# Designing a nanobody against ribosomal protein S9

The target is protein S9 of the 30S ribosomal subunit from Candidatus Tremblaya phenacola. The site combines helical residues, including Asn36, with neighbouring strands and loops.

Target sequence: MDIWYYGTGRRKRSTARVFIRESVKNVMLVNGILLNTYFTNHKHIDMLHQLIHQLDTKRSFLLKATVKGGGKCGQIASIRLGLSRALVKISSSFKQPLAKQGFLTRDPREVERKKCGLHKARKQKQFSKR

Starting nanobody: EVQLVESGGGLVQPGGSLRLSCAASGRTSSINYMAWFRQAPGQEREFVAGIRVDSGTTLYADSVRGRFTNSRDNSKNTLYLQMNSLRAEDTAVYYCAASVWESSTSNLRKVYYDYWGQGTLVTVSS

This is the structural model for those sequences.
């Protein structure tokens, strides 16, 4: 039986509804299309992937987000909040890492102080398993 | 939980060849993409070659195209990098990387790579 976990997020004019279920492979969809197709900024894509990776879970997820309103930066923040809220419903062990990074608060301006508009050709970042 | 172990690095003269190996273990059936990156001292890590596991489609950085060949043995979950016509500028630590995310993209340098090996040193010196 597939159980869906639901979370919402809002940031400025952006609203996100995020549904998560366990899956055999990790897939993230935004408005019906793959994350890599919906967003072109590598910082935005990496931020959402790392949110899942940092949980260091053996489980894989199908994550579906529906966003509307706002620009891409606001949409990313709303998805992140909705995603974090849905993940906590899956396991209480996810709460501490997400809260520590401020991903469970509605107004995390300090977390987003990095330049959202920096769109460059940065090389792919290396991330280690902790 | 994927583990990647590189091997095959060493010292070689310009014009020589080396073959790197990356053995994957753990949840290997979830791997969708694998790649080689390299990092020279004082430089950022850069993409060298990637492969999409389900199709065998490969992508190479321009600096290595025609000299390096990326291939994978699916039965052994091992990624290989055959490096020919080596130059001093190829000196770097070479890292194997893998992604468990479905991306549906041909641009393998844009894939998010979750898992990384510890690296193997390649030195090209006269």
């Amino acid at each position: 039986m597939d159980i869906w976990y639901y979370g919402t997020g809002r940031r400025k004019r952006s609203t996100a509804r995020v549904f998560i279920r366990e899956s055999v492979k990790n897939v993230m969809l935004v408005n019906g299309i793959l994350l890599n197709t919906y967003f072109t900024n590598h910082k935005h894509i990496d931020m959402l992937h790392q949110l899942i990776h940092q949980l260091d879970t053996k489980r894989s997820f199908l994550l579906k987000a529906t966003v509307k309103g706002g620009g891409k930066c606001g949409q990313i923040a709303s998805i992140r909040l909705g995603l974090s809220r849905a993940l906590v419903k899956i396991s209480s062990s996810f709460k501490q890492p997400l809260a520590k990074q401020g991903f469970l608060t509605r107004d995390p301006r300090e977390v987003e102080r990095k330049k959202c508009g920096l769109h460059k050709a940065r090389k792919q970042k290396q991330f280690s398993k902790r | 939980e994927v583990q990647l172990v590189e091997s095959g690095g060493g010292l070689v003269q310009p014009g020589g060849s080396l073959r790197l190996s990356c053995a994957a273990s753990g949840r290997t059936s979830s791997i969708n993409y694998m790649a080689w990156f390299r990092q020279a001292p004082g430089q950022e890590r850069e993409f060298v070659a990637g492969i999409r596991v389900d199709s065998g489609t490969t992508l190479y950085a321009d600096s290595v195209r025609g000299r390096f060949t990326n291939s994978r043995d699916n039965s052994k979950n091992t990624l290989y990098l055959q490096m020919n016509s080596l130059r001093a500028e190829d000196t770097a630590v070479y890292y194997c990387a893998a992604s468990v995310w479905e991306s549906s993209t041909s641009n393998l340098r844009k894939v998010y790579y979750d898992y990384w090996g510890q690296g193997t040193l390649v030195t090209v010196s006269s």

Numbering runs sequentially along each chain rather than following an antibody scheme. All structures and binding outcomes here are computed, not measured. Each trial is compared with the working design, the best one up to that point.

## Trial 1

True or false: leucine in place of Asn32, in the binder's CDR1, would cost it some predicted binding.

Result: False; it is predicted to gain binding. Asn32 hydrogen-bonds to and rests against target Lys25, whereas leucine finds no lasting partner. The pose shifts, bringing binder Tyr112 against target Gln50 and taking binder Trp101 off target Leu63. These contacts do not clearly explain the gain. Leu32 enters the working design.

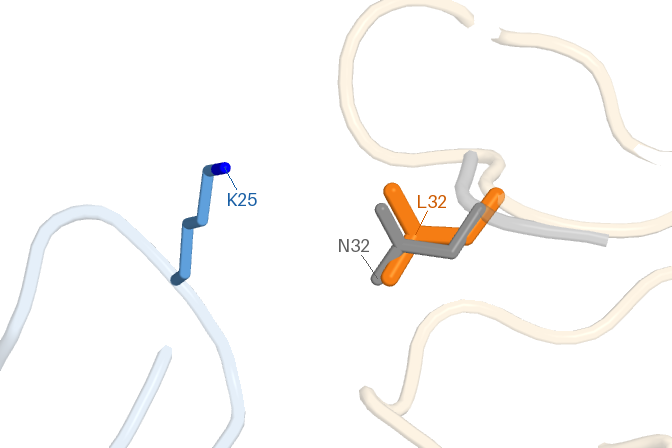
Leucine in place of Asn32 near target Lys25, with the old side chain gray, the new one orange and target residues blue. Dashes in these pictures mark polar contacts in a single prediction; the description keeps to bonds found in a majority of the models.

## Trial 2

What would you expect glutamate in place of Arg27 (CDR1), with tyrosine in place of Asp114 (CDR3), to do to binding?

Result: Weaken it greatly, the prediction says. In the working design, Arg27 hydrogen-bonds to the backbone of target Lys58, and Asp114 uses its backbone to bond to target His53. The variant cannot be placed reliably, and neither edit can be singled out. Both are dropped.

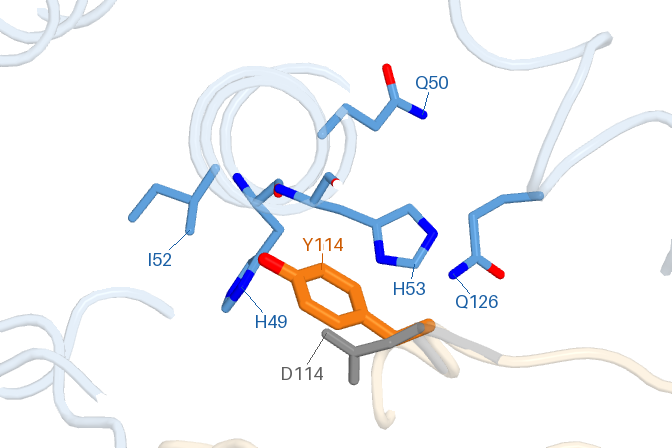
Tyrosine in place of Asp114, laid onto the earlier pose near target His49, Gln50, Ile52 and His53.

## Trial 3

How does binding shift, if at all, with threonine in place of the binder's Val100 in CDR3?

Result: Predicted binding shifts upward. Valine bonds to target Asn26 through its backbone. Threonine is similar in shape but carries a hydroxyl, and its side chain now makes the hydrogen bond, which probably suits this polar spot. The pose also adjusts, settling binder Asp114 against target His53. Thr100 is kept.

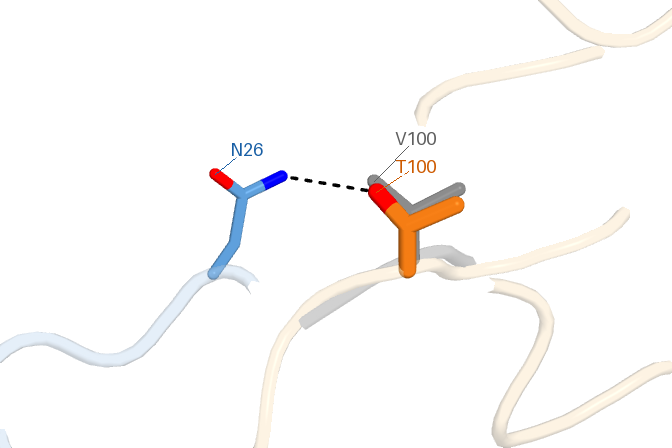
Threonine in place of Val100 beside target Asn26.

## Trial 4

Is binding lower or higher with methionine in place of the binder's Asp114?

Result: Much lower, as modelled. Aspartate lies against target His53 and bonds to it through the backbone, while the methionine variant has no dependable pose. Methionine could offer the same backbone bond, so the short, acidic side chain itself may matter. Asp114 stays.

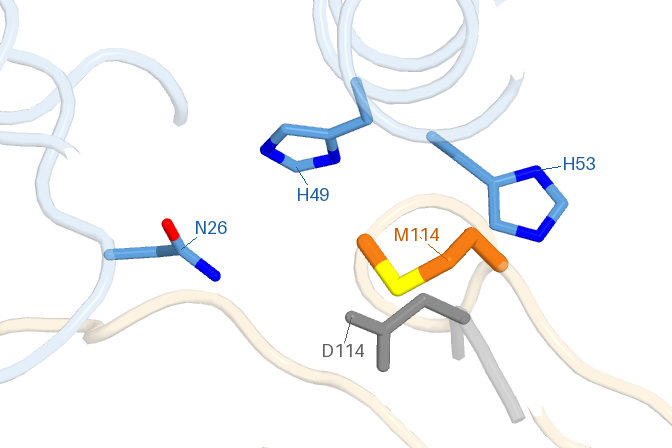
Methionine in place of Asp114 near target Asn26, His49 and His53.

## Trial 5

True or false: glycine in place of Lys110, with isoleucine in place of Val111, both in CDR3, makes the nanobody a weaker binder.

Result: False; it is predicted to become stronger. Neither old residue holds a steady contact at this stage. Gly110 forms a backbone hydrogen bond to target His42, and Ile111 grazes target Asn36. Binder Glu102 loses its salt bridge to target Lys25, and binder Ser103 and Ser104 lose hydrogen bonds to Asn36. The pair is carried forward, with the credit undivided.

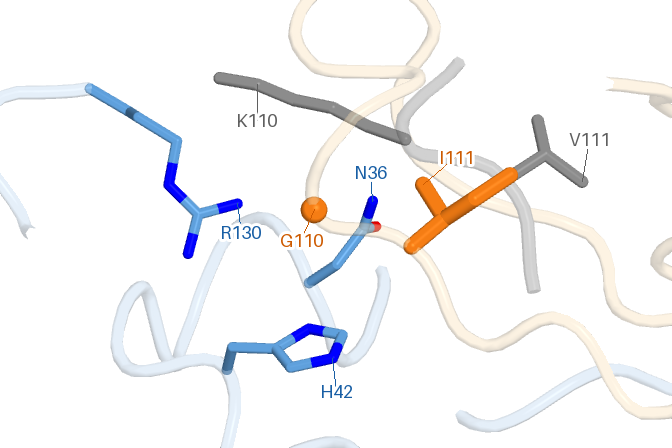
Glycine in place of Lys110 and isoleucine in place of Val111, with target Asn36, His42 and Arg130.

## Trial 6

Suppose only variants that improve binding are worth making. Does isoleucine in place of Ser104, in CDR3, qualify?

Result: It doesn't; predicted binding goes down. Serine's backbone bond to target Asn36 gives way to hydrophobic packing on target Leu34. Binder Glu1 gains contact with target Thr57, and binder Glu102 regains target Lys25 but leaves Val27. The bond to Asn36 may be worth more than these gains. Ser104 stays.

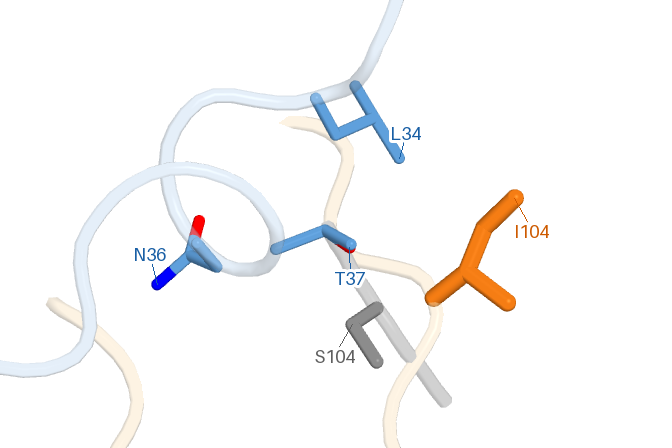
Isoleucine in place of Ser104 near target Leu34, Asn36 and Thr37.

## Trial 7

True or false: threonine in place of Ser55 (CDR2), with leucine in place of Arg109 (CDR3), would cost the binder some binding.

Result: False; modelled binding improves. Position 55 has no steady contact before or after, and Leu109 only brushes target His42, where arginine had no lasting partner. Binder Trp101 leaves target Ile52, but binder Asn107 gains hydrogen bonds with target Asn36, so the benefit may be indirect. Neither edit is tested alone, and both join the working design.

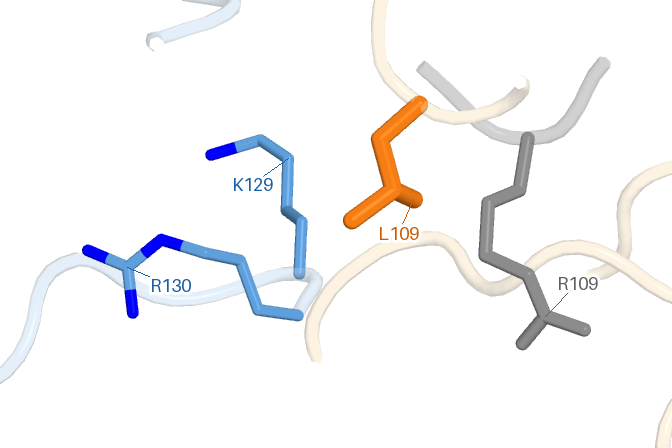
Leucine in place of Arg109, with target Lys129 and Arg130.

## Trial 8

What would you expect tryptophan in place of Asn107, in CDR3, to do to binding?

Result: Weaken it, by prediction. Asparagine bonds to target Asn36 through its own backbone and also reaches that residue's backbone. The bulky tryptophan holds no contact, and binder Trp101's return to target Ile52 apparently cannot compensate. Asn107 stays.

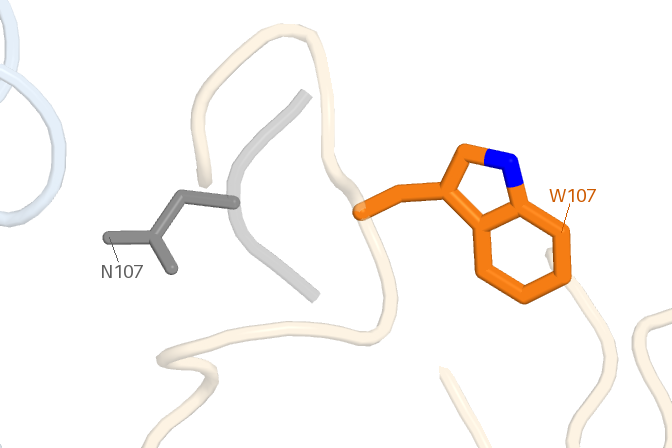
Tryptophan in place of Asn107, with the old binder laid onto the new pose and no target residue close enough to draw.

## Trial 9

How does binding shift with arginine in place of the binder's Gly110?

Result: Computed binding shifts downward. Glycine now lightly touches target Asn36, His42 and Ile45. Arginine presses against target Thr40 and Ile45, but the pose moves and binder Asn107 loses its backbone bond to Asn36. The added packing may come at the loop's expense. Gly110 stays.

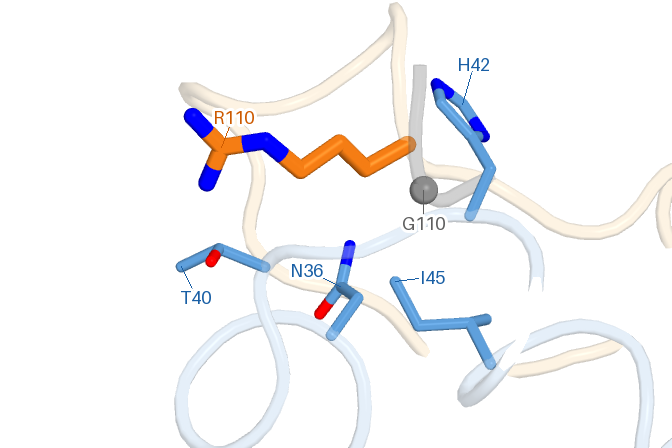
Arginine in place of Gly110 among target Asn36, Thr40, His42 and Ile45.

## Trial 10

Is binding lower or higher with tyrosine in place of the binder's Arg27 and lysine in place of its Asp114?

Result: Far lower in the prediction. Arg27 hydrogen-bonds to target Ser60, and Asp114 skims target Asn26 and His53. The variant yields no trustworthy pose. Reversing the charge at 114 is a plausible cause, given trial 4, but the edits are not separated. Both are discarded.

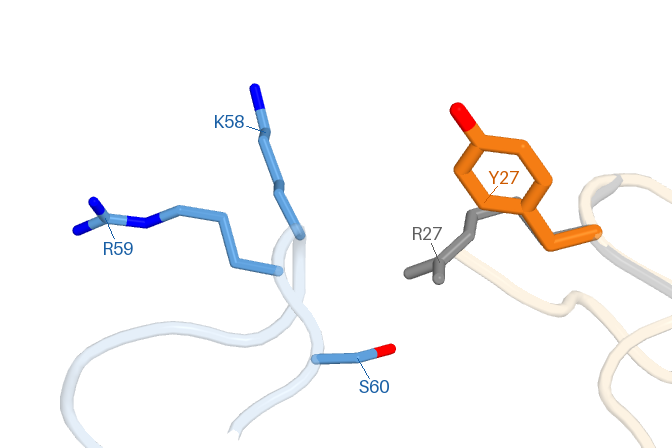
Tyrosine in place of Arg27, laid onto the earlier pose near target Lys58, Arg59 and Ser60.

## Trial 11

True or false: alanine in place of Gly110 makes the nanobody a weaker binder.

Result: True; it is predicted to become much weaker. Glycine sits close to target Asn36, His42 and Ile45, and one added methyl group leaves no reliable pose. Size alone cannot explain this, since arginine does less harm. The loop may need a backbone shape that glycine adopts most easily. Gly110 stays.

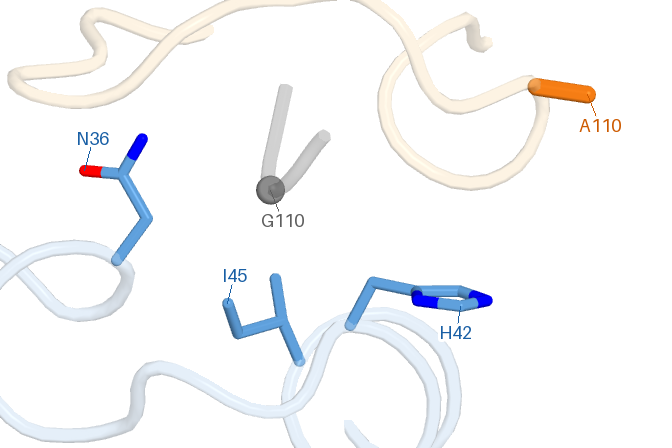
Alanine in place of Gly110, laid onto the earlier pose near target Asn36, His42 and Ile45.

## Trial 12

If only gains in binding count, does aspartate in place of the binder's Ser103, with arginine in place of its Gly110, qualify?

Result: It doesn't; predicted binding falls sharply. Ser103 grazes target Leu34 and Asn36, while aspartate packs against Asn36. Arg110 trades glycine's light contacts for bonds to the backbone of target Phe39 and Thr40. The shifted pose adds packing on target Ile52 and His53, but binder Asn107 loses its bonds to Asn36. Arginine alone costs less, so aspartate seems to deepen the loss. Neither is kept.

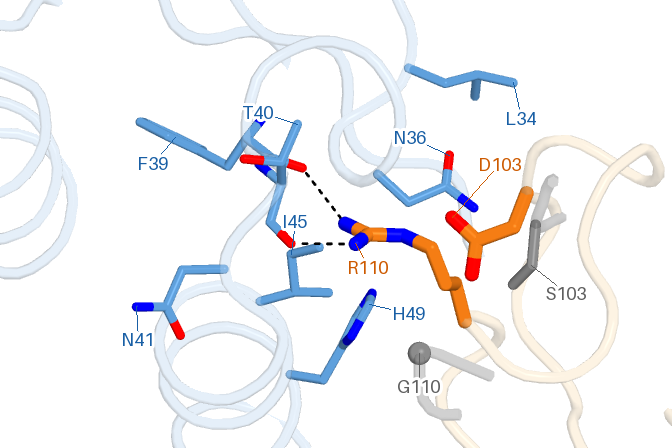
Arginine in place of Gly110 and aspartate in place of Ser103, near target Leu34, Asn36, Phe39, Thr40 and Ile45.

## Trial 13

True or false: leucine in place of Arg27, with glutamine in place of Tyr112 in CDR3, would cost the binder some binding.

Result: True; the prediction shows a loss. Position 27 exchanges its hydrogen bond to target Ser60 for packing on target Asp56 and Lys58. Tyrosine lies across target Asp46, His49 and Gln50, whereas glutamine bonds to the backbone of target His42 and touches His42, Ile45 and His49. The binder takes a different pose, and either edit could be responsible. Both are dropped.

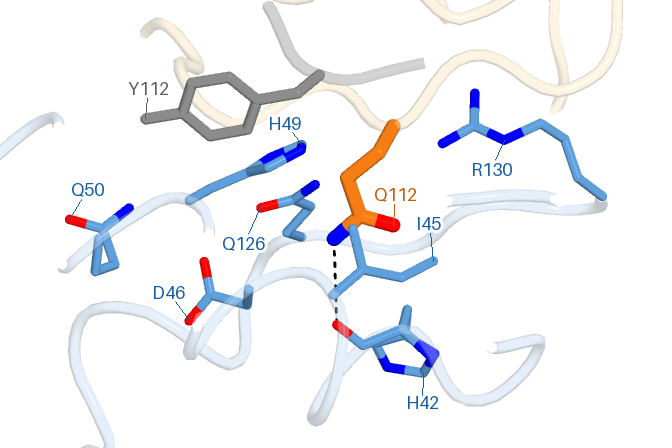
Glutamine in place of Tyr112 near target His42, Ile45, Asp46, His49 and Gln50.

## Trial 14

What would you expect aspartate in place of the binder's Tyr112 to do to binding?

Result: Weaken it severely, as computed. Tyrosine's ring covers target Asp46, His49 and Gln50, and the variant has no credible pose. Aspartate removes that broad surface and may place a negative charge near Asp46. Tyr112 stays.

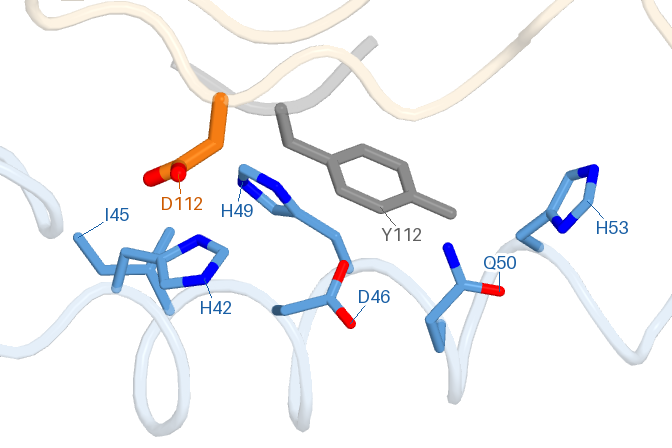
Aspartate in place of Tyr112 near target Asp46, His49, Gln50 and His53.

## Trial 15

How does binding shift with tyrosine in place of the binder's Gly110?

Result: Predicted binding shifts downward. Where glycine makes only light contact, tyrosine packs on target His42 and bonds to it through the backbone. The pose moves, adding contacts for binder Trp101, Ser103 and Ser104, but binder Asn107 loses its bonds to target Asn36. As with arginine, that loss may outweigh the additions. Gly110 stays.

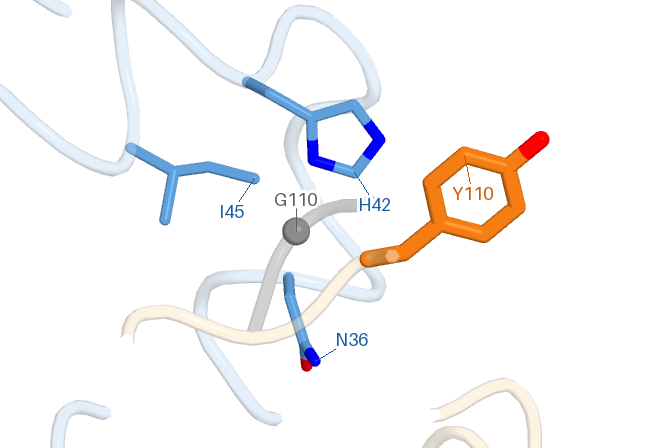
Tyrosine in place of Gly110 near target Asn36, His42 and Ile45.

## The final design

The best design overall comes from trial 7 and carries Leu32, Thr55, Thr100, Leu109, Gly110 and Ile111. It is predicted to bind far better than the starting nanobody, though its modelled interface is only moderately certain.

Final sequence: EVQLVESGGGLVQPGGSLRLSCAASGRTSSILYMAWFRQAPGQEREFVAGIRVDTGTTLYADSVRGRFTNSRDNSKNTLYLQMNSLRAEDTAVYYCAASTWESSTSNLLGIYYDYWGQGTLVTVSS

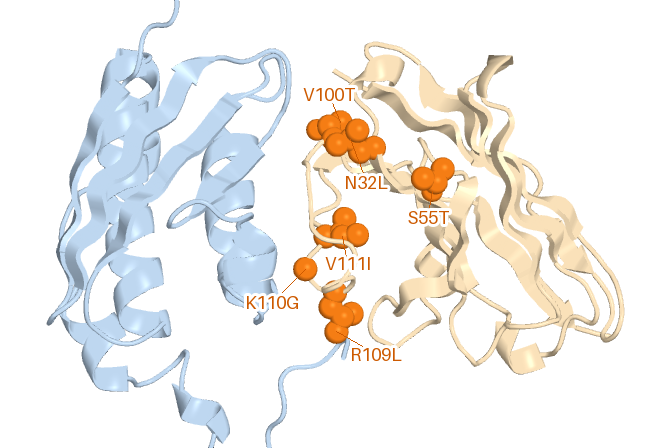
The final complex, with the target pale blue, the binder pale orange and side chains changed from the start as orange spheres.

## What this target wants

The predictions favor an interface carried mainly by CDR3. Binder Thr100 offers a hydroxyl to target Asn26, and binder Glu102 pairs with target Lys25 and the backbone of Asn26. Aromatic rings supply the packing: binder Trp101, never varied, lies on target Asn26, Val27, Met28 and His49, and binder Tyr112 on target Asp46, His49 and Gln50. The small, polar Ser104 and Asn107 of the binder hold target Asn36. At the edge, binder Glu1 and Arg27 bond to target Thr57 and Ser60, though Arg27 is never tested alone.

The predictions also favor keeping glycine at binder position 110 and aspartate at 114, despite their light contacts. They argue against bulky hydrophobic residues at 104 and 107, aspartate at 112, and extra packing bought at the cost of the hydrogen bonds to target Asn36.